# Building a binder for a LIM-domain surface

The target is a LIM zinc-binding domain-containing protein from the crab Scylla olivacea, and the site poses a mixed chemical problem. Aromatic and greasy side chains sit beside acidic ones, and strands and loops expose backbone groups that look for hydrogen-bond partners. A binder has to bury the first, offer positive charge to the second and satisfy the third, all with one small helical protein. Every structure and every effect on binding described here is computed, taken from a structure prediction model's own judgment of the interface; nothing is measured.

Target: MRPGQHMILKLQSAGRGPFVSALGKTWCPDHFVCSTGSCRKALIDMGFVEEQGALHCEDCYEKYLAPICGKCDKRVKGDCLNAVGKQFHPECFCCAYCGKIFGSGAFYLEDGLPYCEADWNDLFTTKCVGCGFPIEAGDRWVEALNNNYHSQCFKCSKCHKNLEGQSFFAKGGKPFCKAHAQRGL

Starting binder: QQEEEDEEEVRARTREDFEEVREELRQFLRMLRRFVERHRQIPPRARQQALAMIRILERALERAIGSQFFQRLYRAMMRLFAMIRAMVRQ

Structure prediction before any mutation:
Amino acid sequence: MRPGQHMILKLQSAGRGPFVSALGKTWCPDHFVCSTGSCRKALIDMGFVEEQGALHCEDCYEKYLAPICGKCDKRVKGDCLNAVGKQFHPECFCCAYCGKIFGSGAFYLEDGLPYCEADWNDLFTTKCVGCGFPIEAGDRWVEALNNNYHSQCFKCSKCHKNLEGQSFFAKGGKPFCKAHAQRGL
Amino acid sequence: QQEEEDEEEVRARTREDFEEVREELRQFLRMLRRFVERHRQIPPRARQQALAMIRILERALERAIGSQFFQRLYRAMMRLFAMIRAMVRQ
Repeated sequence: MRPGQHMILKLQSAGRGPFVSALGKTWCPDHFVCSTGSCRKALIDMGFVEEQGALHCEDCYEKYLAPICGKCDKRVKGDCLNAVGKQFHPECFCCAYCGKIFGSGAFYLEDGLPYCEADWNDLFTTKCVGCGFPIEAGDRWVEALNNNYHSQCFKCSKCHKNLEGQSFFAKGGKPFCKAHAQRGL
Repeated sequence: QQEEEDEEEVRARTREDFEEVREELRQFLRMLRRFVERHRQIPPRARQQALAMIRILERALERAIGSQFFQRLYRAMMRLFAMIRAMVRQ
């Protein structure tokens, strides 16, 4: 969930004796060291990060191994959010349009970017008046009387005859075929 | 007055009826993008923000459906344009 923050560990009390007990294993003191490149700092008295069995000192982790933020492309050196398959600074996981930070609220995805509900609806959502479901990018649709319809949902309000591609009559903001426009109900 | 009782036939607008407007707005966003990219007076952070918002509006424009959506999008583009002009301080 939050790999950067949760990966920094510290031994709560150092073991006494010829071996180090950590991570459910027993270690030689000479092997309880940073394995990043040629660092080899002893880790018994400092914070460290474990990654797939390898140990790294905090400095090497922050400099070479910390995840890269999916928004700003800089390494995440402290609190880290894991979302949508990417890692983020907490301040970088926010609405792509308005910058609202997602607290406990929902967010929506479009083209890999997160949005708050208000901006998602304003920017990417149009609902069919006939069926109430969204009109998708590949759907055939019509606009009539300032309303949007799937083409297959555009029907006479009384007899439900499909009006796609045909002239129609408006009454009370609703579409009618010719036969039913003159009656009113 | 009395003869106006004949209702006028109305035709629904389709995706094709909006393609000219979509292309006009697409060109407007391209102009804004070029302006932001070429104008050196815009601070780097503000430039990045403007380009990000242009990209979002370009995506939304390709999905736009119906007059009300295009109107909302146009207003958002005008606000962005005003913001960009303010960045230049001219």

The binder's first segment runs along the target's strand residues Val142 to Ala144 and Phe168 to Lys171. Its second helix faces Tyr97, Glu110, Tyr115 and Phe124, and its third lies near Asp122 and Leu123. Each mutant below is built on the running best, which at first is the starting design.

## 1. E7M + R63P + G66N

Q: Glu7 lies in the binder's first loop, Arg63 near the end of helix 2 and Gly66 in the loop that follows. What happens when all three change?

A: Predicted binding is weaker, and the starting design stays the running best. Arg63 had a salt bridge to the target's Glu110, a side-chain hydrogen bond to the backbone of Phe124 and packing on that ring. Glu7 and Gly66 made only marginal contacts. The model settles on no trustworthy placement for the mutant, so new contacts can't be read. Proline is a poor fit inside a helix, which may contribute, but the three mutations are not separated.

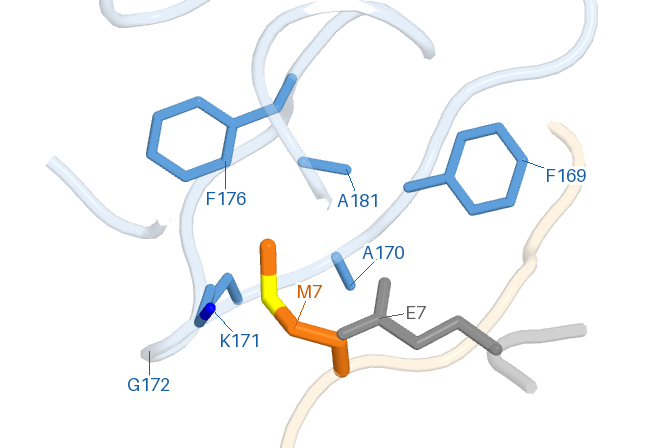
E7M laid onto the earlier design's pose, with the old side chain gray, the new one orange and target residues including Phe169, Ala170 and Lys171 blue. These views use one predicted model apiece and draw its polar contacts as dashes; the discussion ignores those that don't recur across predictions.

## 2. E7I + S67Y + Q68H

Q: Position 7 changes again, now with two neighbors at the start of helix 3. How does this mutant compare?

A: It comes out behind in the prediction, and the running best is unchanged. Ser67 had bonded to the target's Glu143 through both its backbone and its side chain, and Gln68 had reached the backbone of Asn146. Again the predicted placement is too uncertain to show what replaces them. Tyrosine is much bulkier than serine, so crowding is one possible reason.

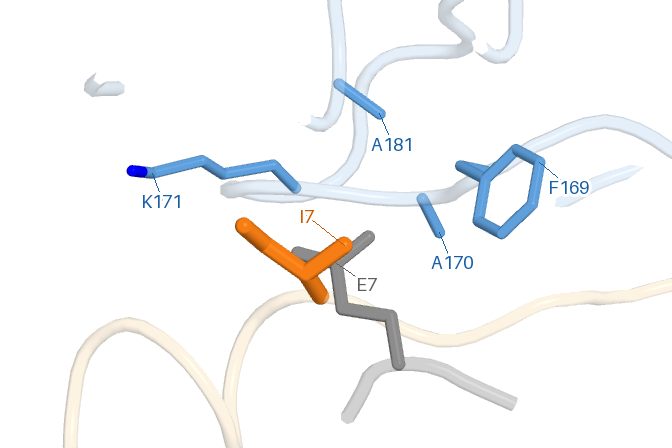
E7I beside the target's Phe169, Ala170, Lys171 and Ala181.

## 3. E9D + T14I + R63A

Q: Two mutations fall in the first loop and one in helix 2. Does the binder tolerate a shorter acid, a greasier side chain and a lost charge together?

A: There is a predicted loss, and the running best stays as it was. Glu9 had hydrogen-bonded to the target's Ser167 and packed on Phe169, while Thr14 only grazed Trp141 and Val142. R63A removes the positive charge that faced Glu110, a plausible cost. With no dependable pose for the mutant, the blame can't be assigned.

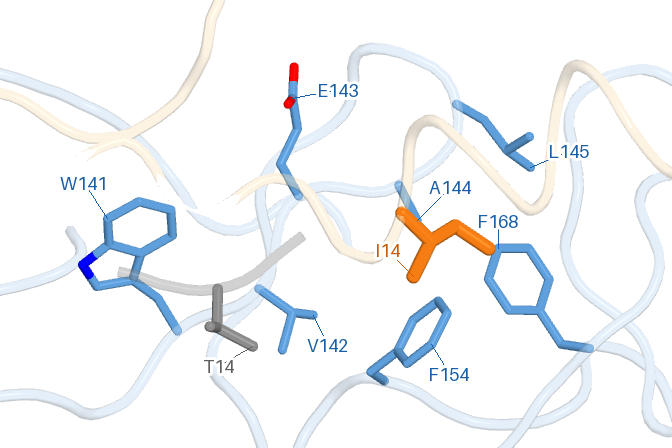
T14I laid onto the earlier design's pose, near the target's Trp141, Val142 and Phe154.

## 4. R13K + M53A + R63N

Q: Arg13 sits in the first loop, Met53 and Arg63 in helix 2. What do these three smaller side chains do?

A: Predicted binding is about level, so nothing is carried forward. Lys13 keeps the backbone pairing with the target's Glu143 but not the salt bridge. Ala53 still packs on Tyr97. Asn63 gives up Glu110 and Phe124 and touches Ala137 instead, and Arg15 loses its bond to the backbone of Asp139. The contacts lost would suggest a penalty, and they don't explain why none appears.

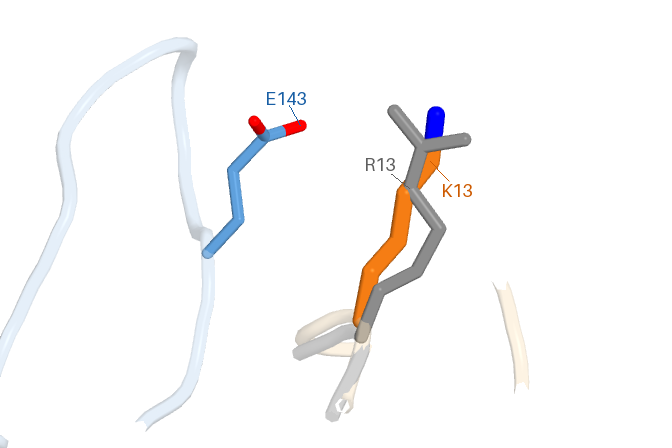
R13K facing the target's Glu143.

## 5. E8K + R11G + A12R

Q: Three adjacent parts of the first loop change: one charge flips, one long side chain disappears and another arrives. Where does the mutant land?

A: It is roughly even with the running best, which remains the starting design. Gly11 can't make the side-chain hydrogen bonds that Arg11 made to Ser167 and the backbone of Gly165 on the target. Arg12, however, bonds to the backbone of Leu163 and Gln166 and packs on Val142 and Phe168. Position 8 stays marginal. The new arginine may offset the lost one.

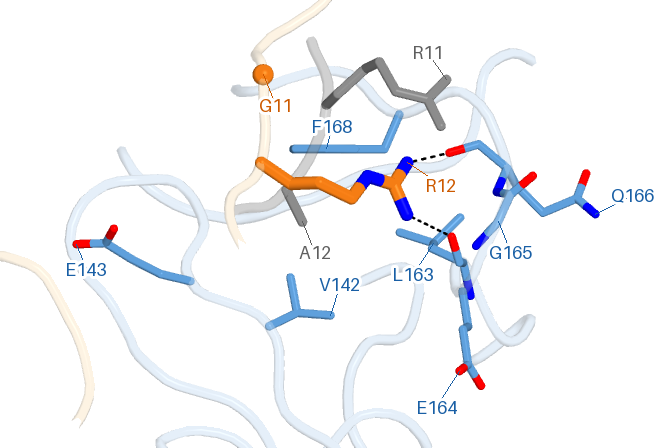
A12R and R11G near the target's Val142, Leu163, Gly165, Gln166 and Phe168.

## 6. E9S + R72K

Q: Glu9 is in the first loop and Arg72 in helix 3. What follows from a small polar side chain at one and a swap of positive charges at the other?

A: Predicted binding is stronger, and both mutations join the running best. Ser9 drops the hydrogen bond to the target's Ser167 but still packs on Phe169. Lys72 gains a side-chain bond to the backbone of Asp122, which Arg72 only brushed. That new bond is a likely contributor, though the pair is not tested apart.

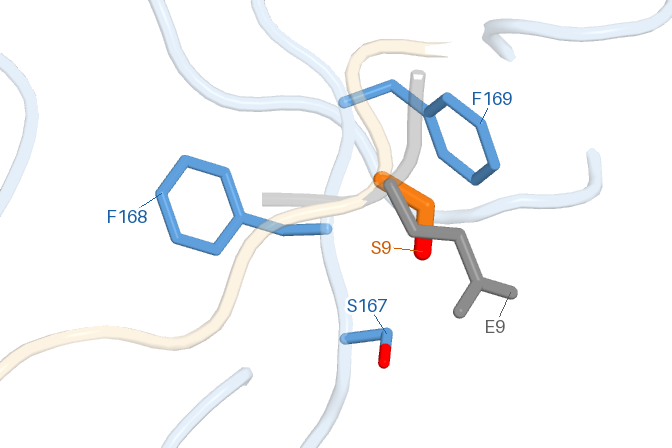
E9S near the target's Ser167, Phe168 and Phe169.

## 7. E7N + I56T + A76K

Q: One mutation is in the first loop, one in the middle of helix 2 and one far along helix 3. How does the trio fare?

A: It brings a large predicted gain, and all three are carried forward. Thr56 leaves the target's Ala96 but still packs on Tyr97 and Tyr115, adds Phe124 and hydrogen-bonds to Tyr115. Lys76 forms a salt bridge with Asp122 and packs on Leu123, where Ala76 had no steady contact. Asn7 has none either. Opposite charges meeting at Asp122 probably help, but the shares of Thr56 and Lys76 can't be divided here.

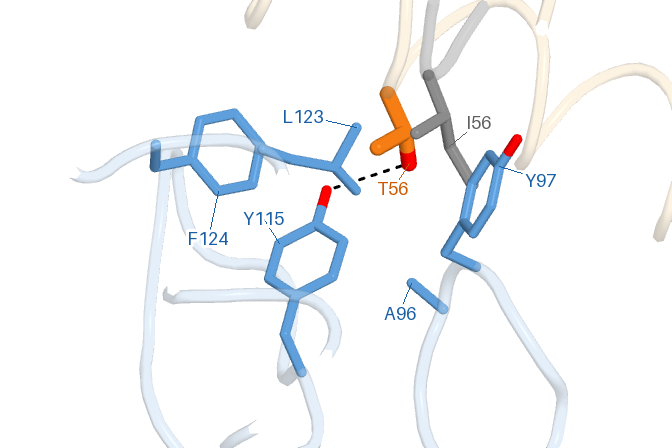
I56T among the target's Ala96, Tyr97, Tyr115, Leu123 and Phe124.

## 8. V10A + R59Q + A60F

Q: A trimmed loop residue joins two changes in helix 2, one removing a charge and one adding a ring. What is the effect?

A: Predicted binding is far weaker, and the running best holds. Ala10 keeps both its backbone pairing and its packing with the target's Phe168. Gln59 loses the salt bridge to Glu110 and the packing on Asp111 and Phe124. Phe60 still touches Leu123 and Phe124, yet the whole pose shifts and Thr56 loses Tyr115. The larger ring may force that shift, but R59Q could matter as much.

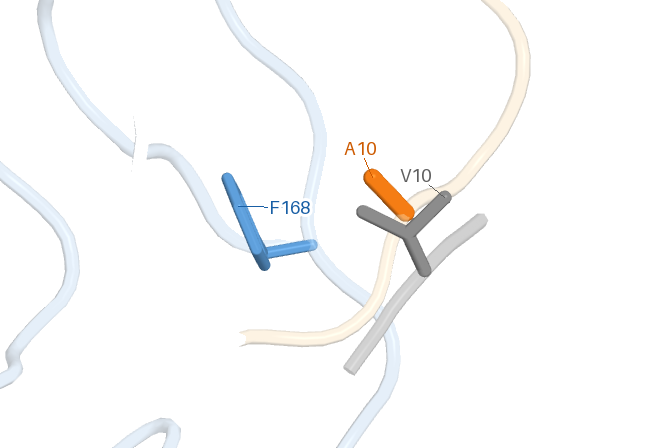
V10A next to the target's Phe168.

## 9. R13K + T56V + S67N

Q: This mutant touches the first loop, helix 2 and the start of helix 3. Do these close substitutes behave like the originals?

A: No, they fall far behind in the prediction, and the running best stays. Lys13 keeps a salt bridge with the target's Glu143, though its backbone now pairs with Trp141. Asn67 holds Glu143 and even adds contacts. Val56 still packs on Tyr97 and Tyr115 but loses the hydrogen bond to Tyr115. Valine has no hydroxyl to offer, so T56V is a reasonable suspect, not a proven one.

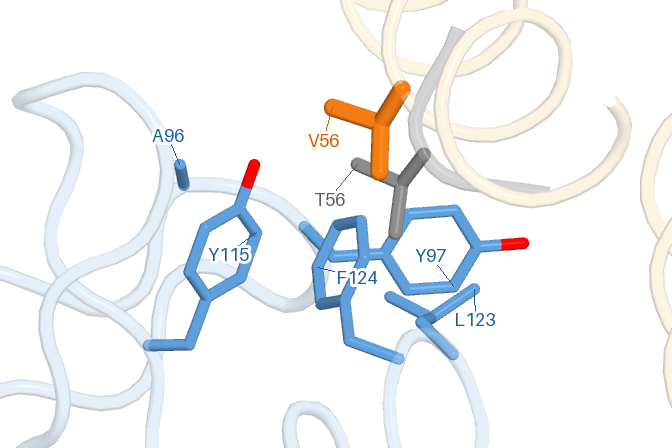
T56V among the target's Ala96, Tyr97, Tyr115, Leu123 and Phe124.

## 10. S9E + I65V

Q: Glutamate returns to position 9, and the loop residue Ile65 becomes slightly smaller. Does either matter?

A: Together they leave predicted binding about where it was, so Ser9 and Ile65 remain. Glu9 regains its hydrogen bond to the target's Ser167. Val65 packs on the same four residues as Ile65 did: Thr126, Ile135, Trp141 and Asn148. The two side chains are similar in size and greasiness, which fits the small effect.

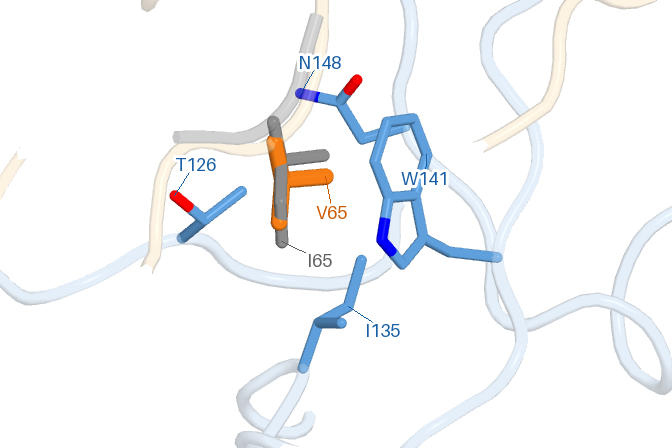
I65V among the target's Thr126, Ile135, Trp141 and Asn148.

## 11. Q2N + R11G + F69K

Q: Two mutations lie near the binder's start, and one puts a charged chain in place of a ring on helix 3. What results?

A: The mutant comes out ahead in the prediction, and all three mutations are kept. Phe69 had packed on the target's Leu123; Lys69 instead bonds through its side chain to the backbone of Asp122 and Thr125. Lys72 gives up its own bond to the Asp122 backbone. Gly11 loses Arg11's bond to Gly165, and position 2 has no steady contact before or after. Lys69's new polar contacts offer the likeliest reason, though R11G is not ruled out.

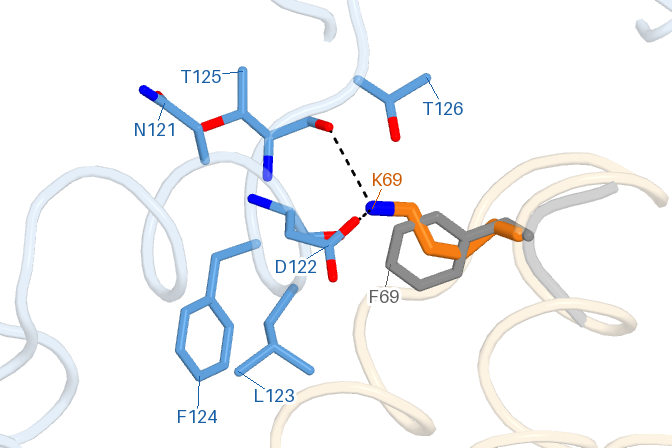
F69K near the target's Asp122, Leu123, Phe124 and Thr125.

## 12. R13K + Q49M + I65E

Q: Here a loop charge is swapped, a polar residue of helix 2 turns greasy and a greasy loop residue turns acidic. How does the design respond?

A: With a large predicted loss, so the running best is unchanged. Glu65 keeps only Trp141 of the four target residues Ile65 packed on. Met49 loses Gln49's bond to the backbone of Tyr97, and Lys13 keeps its backbone pairing with Glu143 but not the salt bridge. A negative charge suits a greasy contact badly, so I65E probably hurts, alongside two other lost contacts.

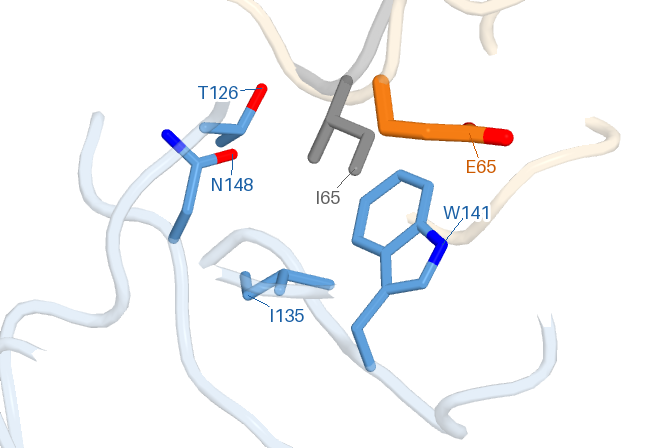
I65E among the target's Thr126, Ile135, Trp141 and Asn148.

## 13. Q48R + A52T + I65V

Q: Two mutations line helix 2, and valine is tried again at position 65. What does the comparison show?

A: Little difference: predicted binding is much the same, and nothing is carried forward. Val65 again keeps all four of Ile65's target contacts. Thr52 now packs on Ala96, while Arg48 barely meets Lys71, a residue of like charge. Elsewhere, Gln49 loses the Tyr97 backbone and Thr56 loses Phe124, while Ala12 and Arg59 gain packing. These modest exchanges may simply balance.

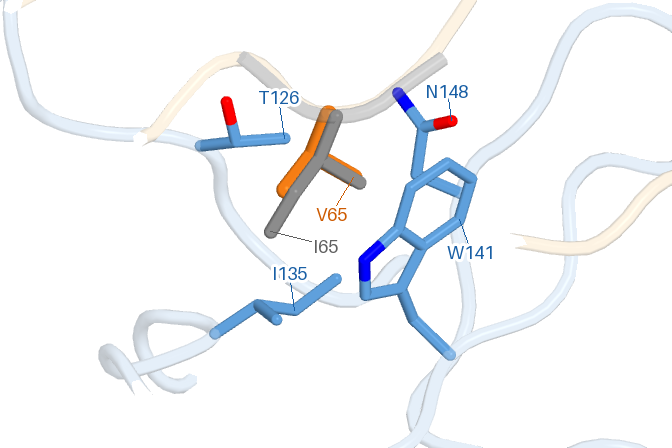
I65V among the target's Thr126, Ile135, Trp141 and Asn148.

## 14. E8W + T56V + K69Y

Q: A large ring enters the first loop, valine returns to position 56 and tyrosine replaces Lys69. Does more greasy surface help?

A: Predicted binding is much weaker, and the running best stands. Trp8 does gain packing, on the target's Phe168, Phe169, Lys178 and Ala181. Tyr69 bonds to the backbone of Leu123 and Phe124 rather than Asp122 and Thr125. Val56 once more loses the hydrogen bond to Tyr115, and its packing on Phe124 too. The added packing evidently doesn't make up for the rest; the missing hydroxyl at 56 may be part of the cost.

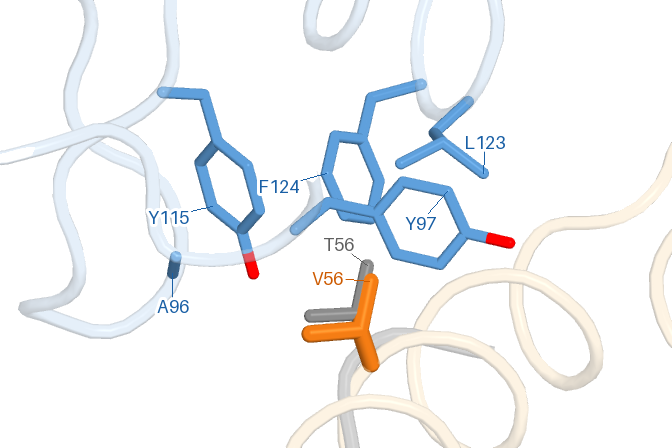
T56V among the target's Ala96, Tyr97, Tyr115, Leu123 and Phe124.

## 15. R15G + A52K + R63Y

Q: Arg15 opens helix 1, while positions 52 and 63 are both in helix 2. Can the interface spare two arginines?

A: The prediction says it comes out behind, so the running best is kept. Gly15 loses the bond to the backbone of the target's Asp139 and nearly all contact with Trp141. Tyr63 still hydrogen-bonds to Glu110 and adds packing on Phe124, but it has no charge for a salt bridge. Lys52 remains marginal. Losing two positive side chains plausibly costs more than the ring returns.

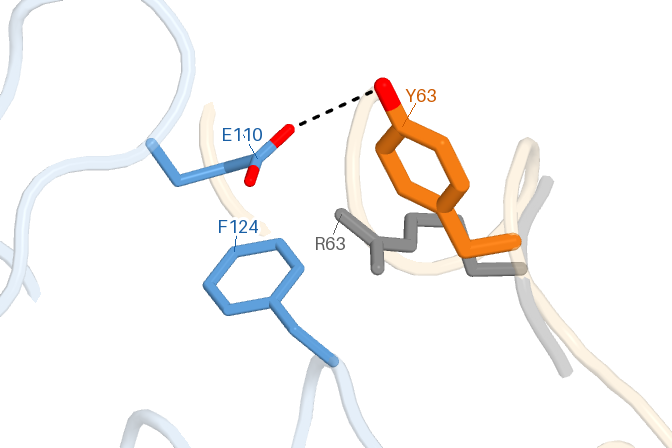
R63Y near the target's Glu110 and Phe124.

## The overall best

The overall best is the mutant from trial 11. It carries Q2N, E7N, E9S, R11G, I56T, F69K, R72K and A76K, and its predicted binding is far stronger than the starting design's.

Final binder: QNEEEDNESVGARTREDFEEVREELRQFLRMLRRFVERHRQIPPRARQQALAMIRTLERALERAIGSQKFQKLYRKMMRLFAMIRAMVRQ

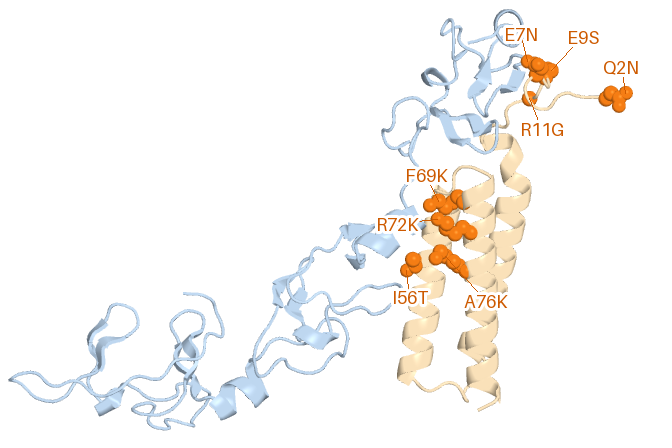
The whole final complex, with the target pale blue, the binder pale orange and the side chains that differ from the start shown as orange spheres.

## What this target wants from a binder

The predictions favor positive charge on helix 3, around the target's Asp122. Lys69, Lys72 and Lys76 all arrive in mutants that gain, though always in company. In helix 2, position 56 favors threonine, which packs on Tyr97 and Tyr115 and bonds to Tyr115; both mutants with valine there lose heavily, each alongside other changes.

Position 65 needs a greasy, medium-sized side chain against Ile135 and Trp141. Isoleucine and valine look interchangeable, while glutamate appears in a large loss. Arg59 and Arg63 suit the acidic Glu110 and Asp111, but the case for Arg63 is mixed, since one mutant with asparagine there holds level. Arg15 looks useful beside Trp141 and Asp139, on the evidence of a single combined mutant.

The first loop leans on backbone pairing with Glu143 and Phe168, and its side chains seem more negotiable: glycine is accepted at 11, and serine or glutamate at 9. What the predictions advise avoiding is acid in the greasy pocket, a large ring at position 60 and the loss of the hydroxyl at 56, with the reminder that none of these was tested alone.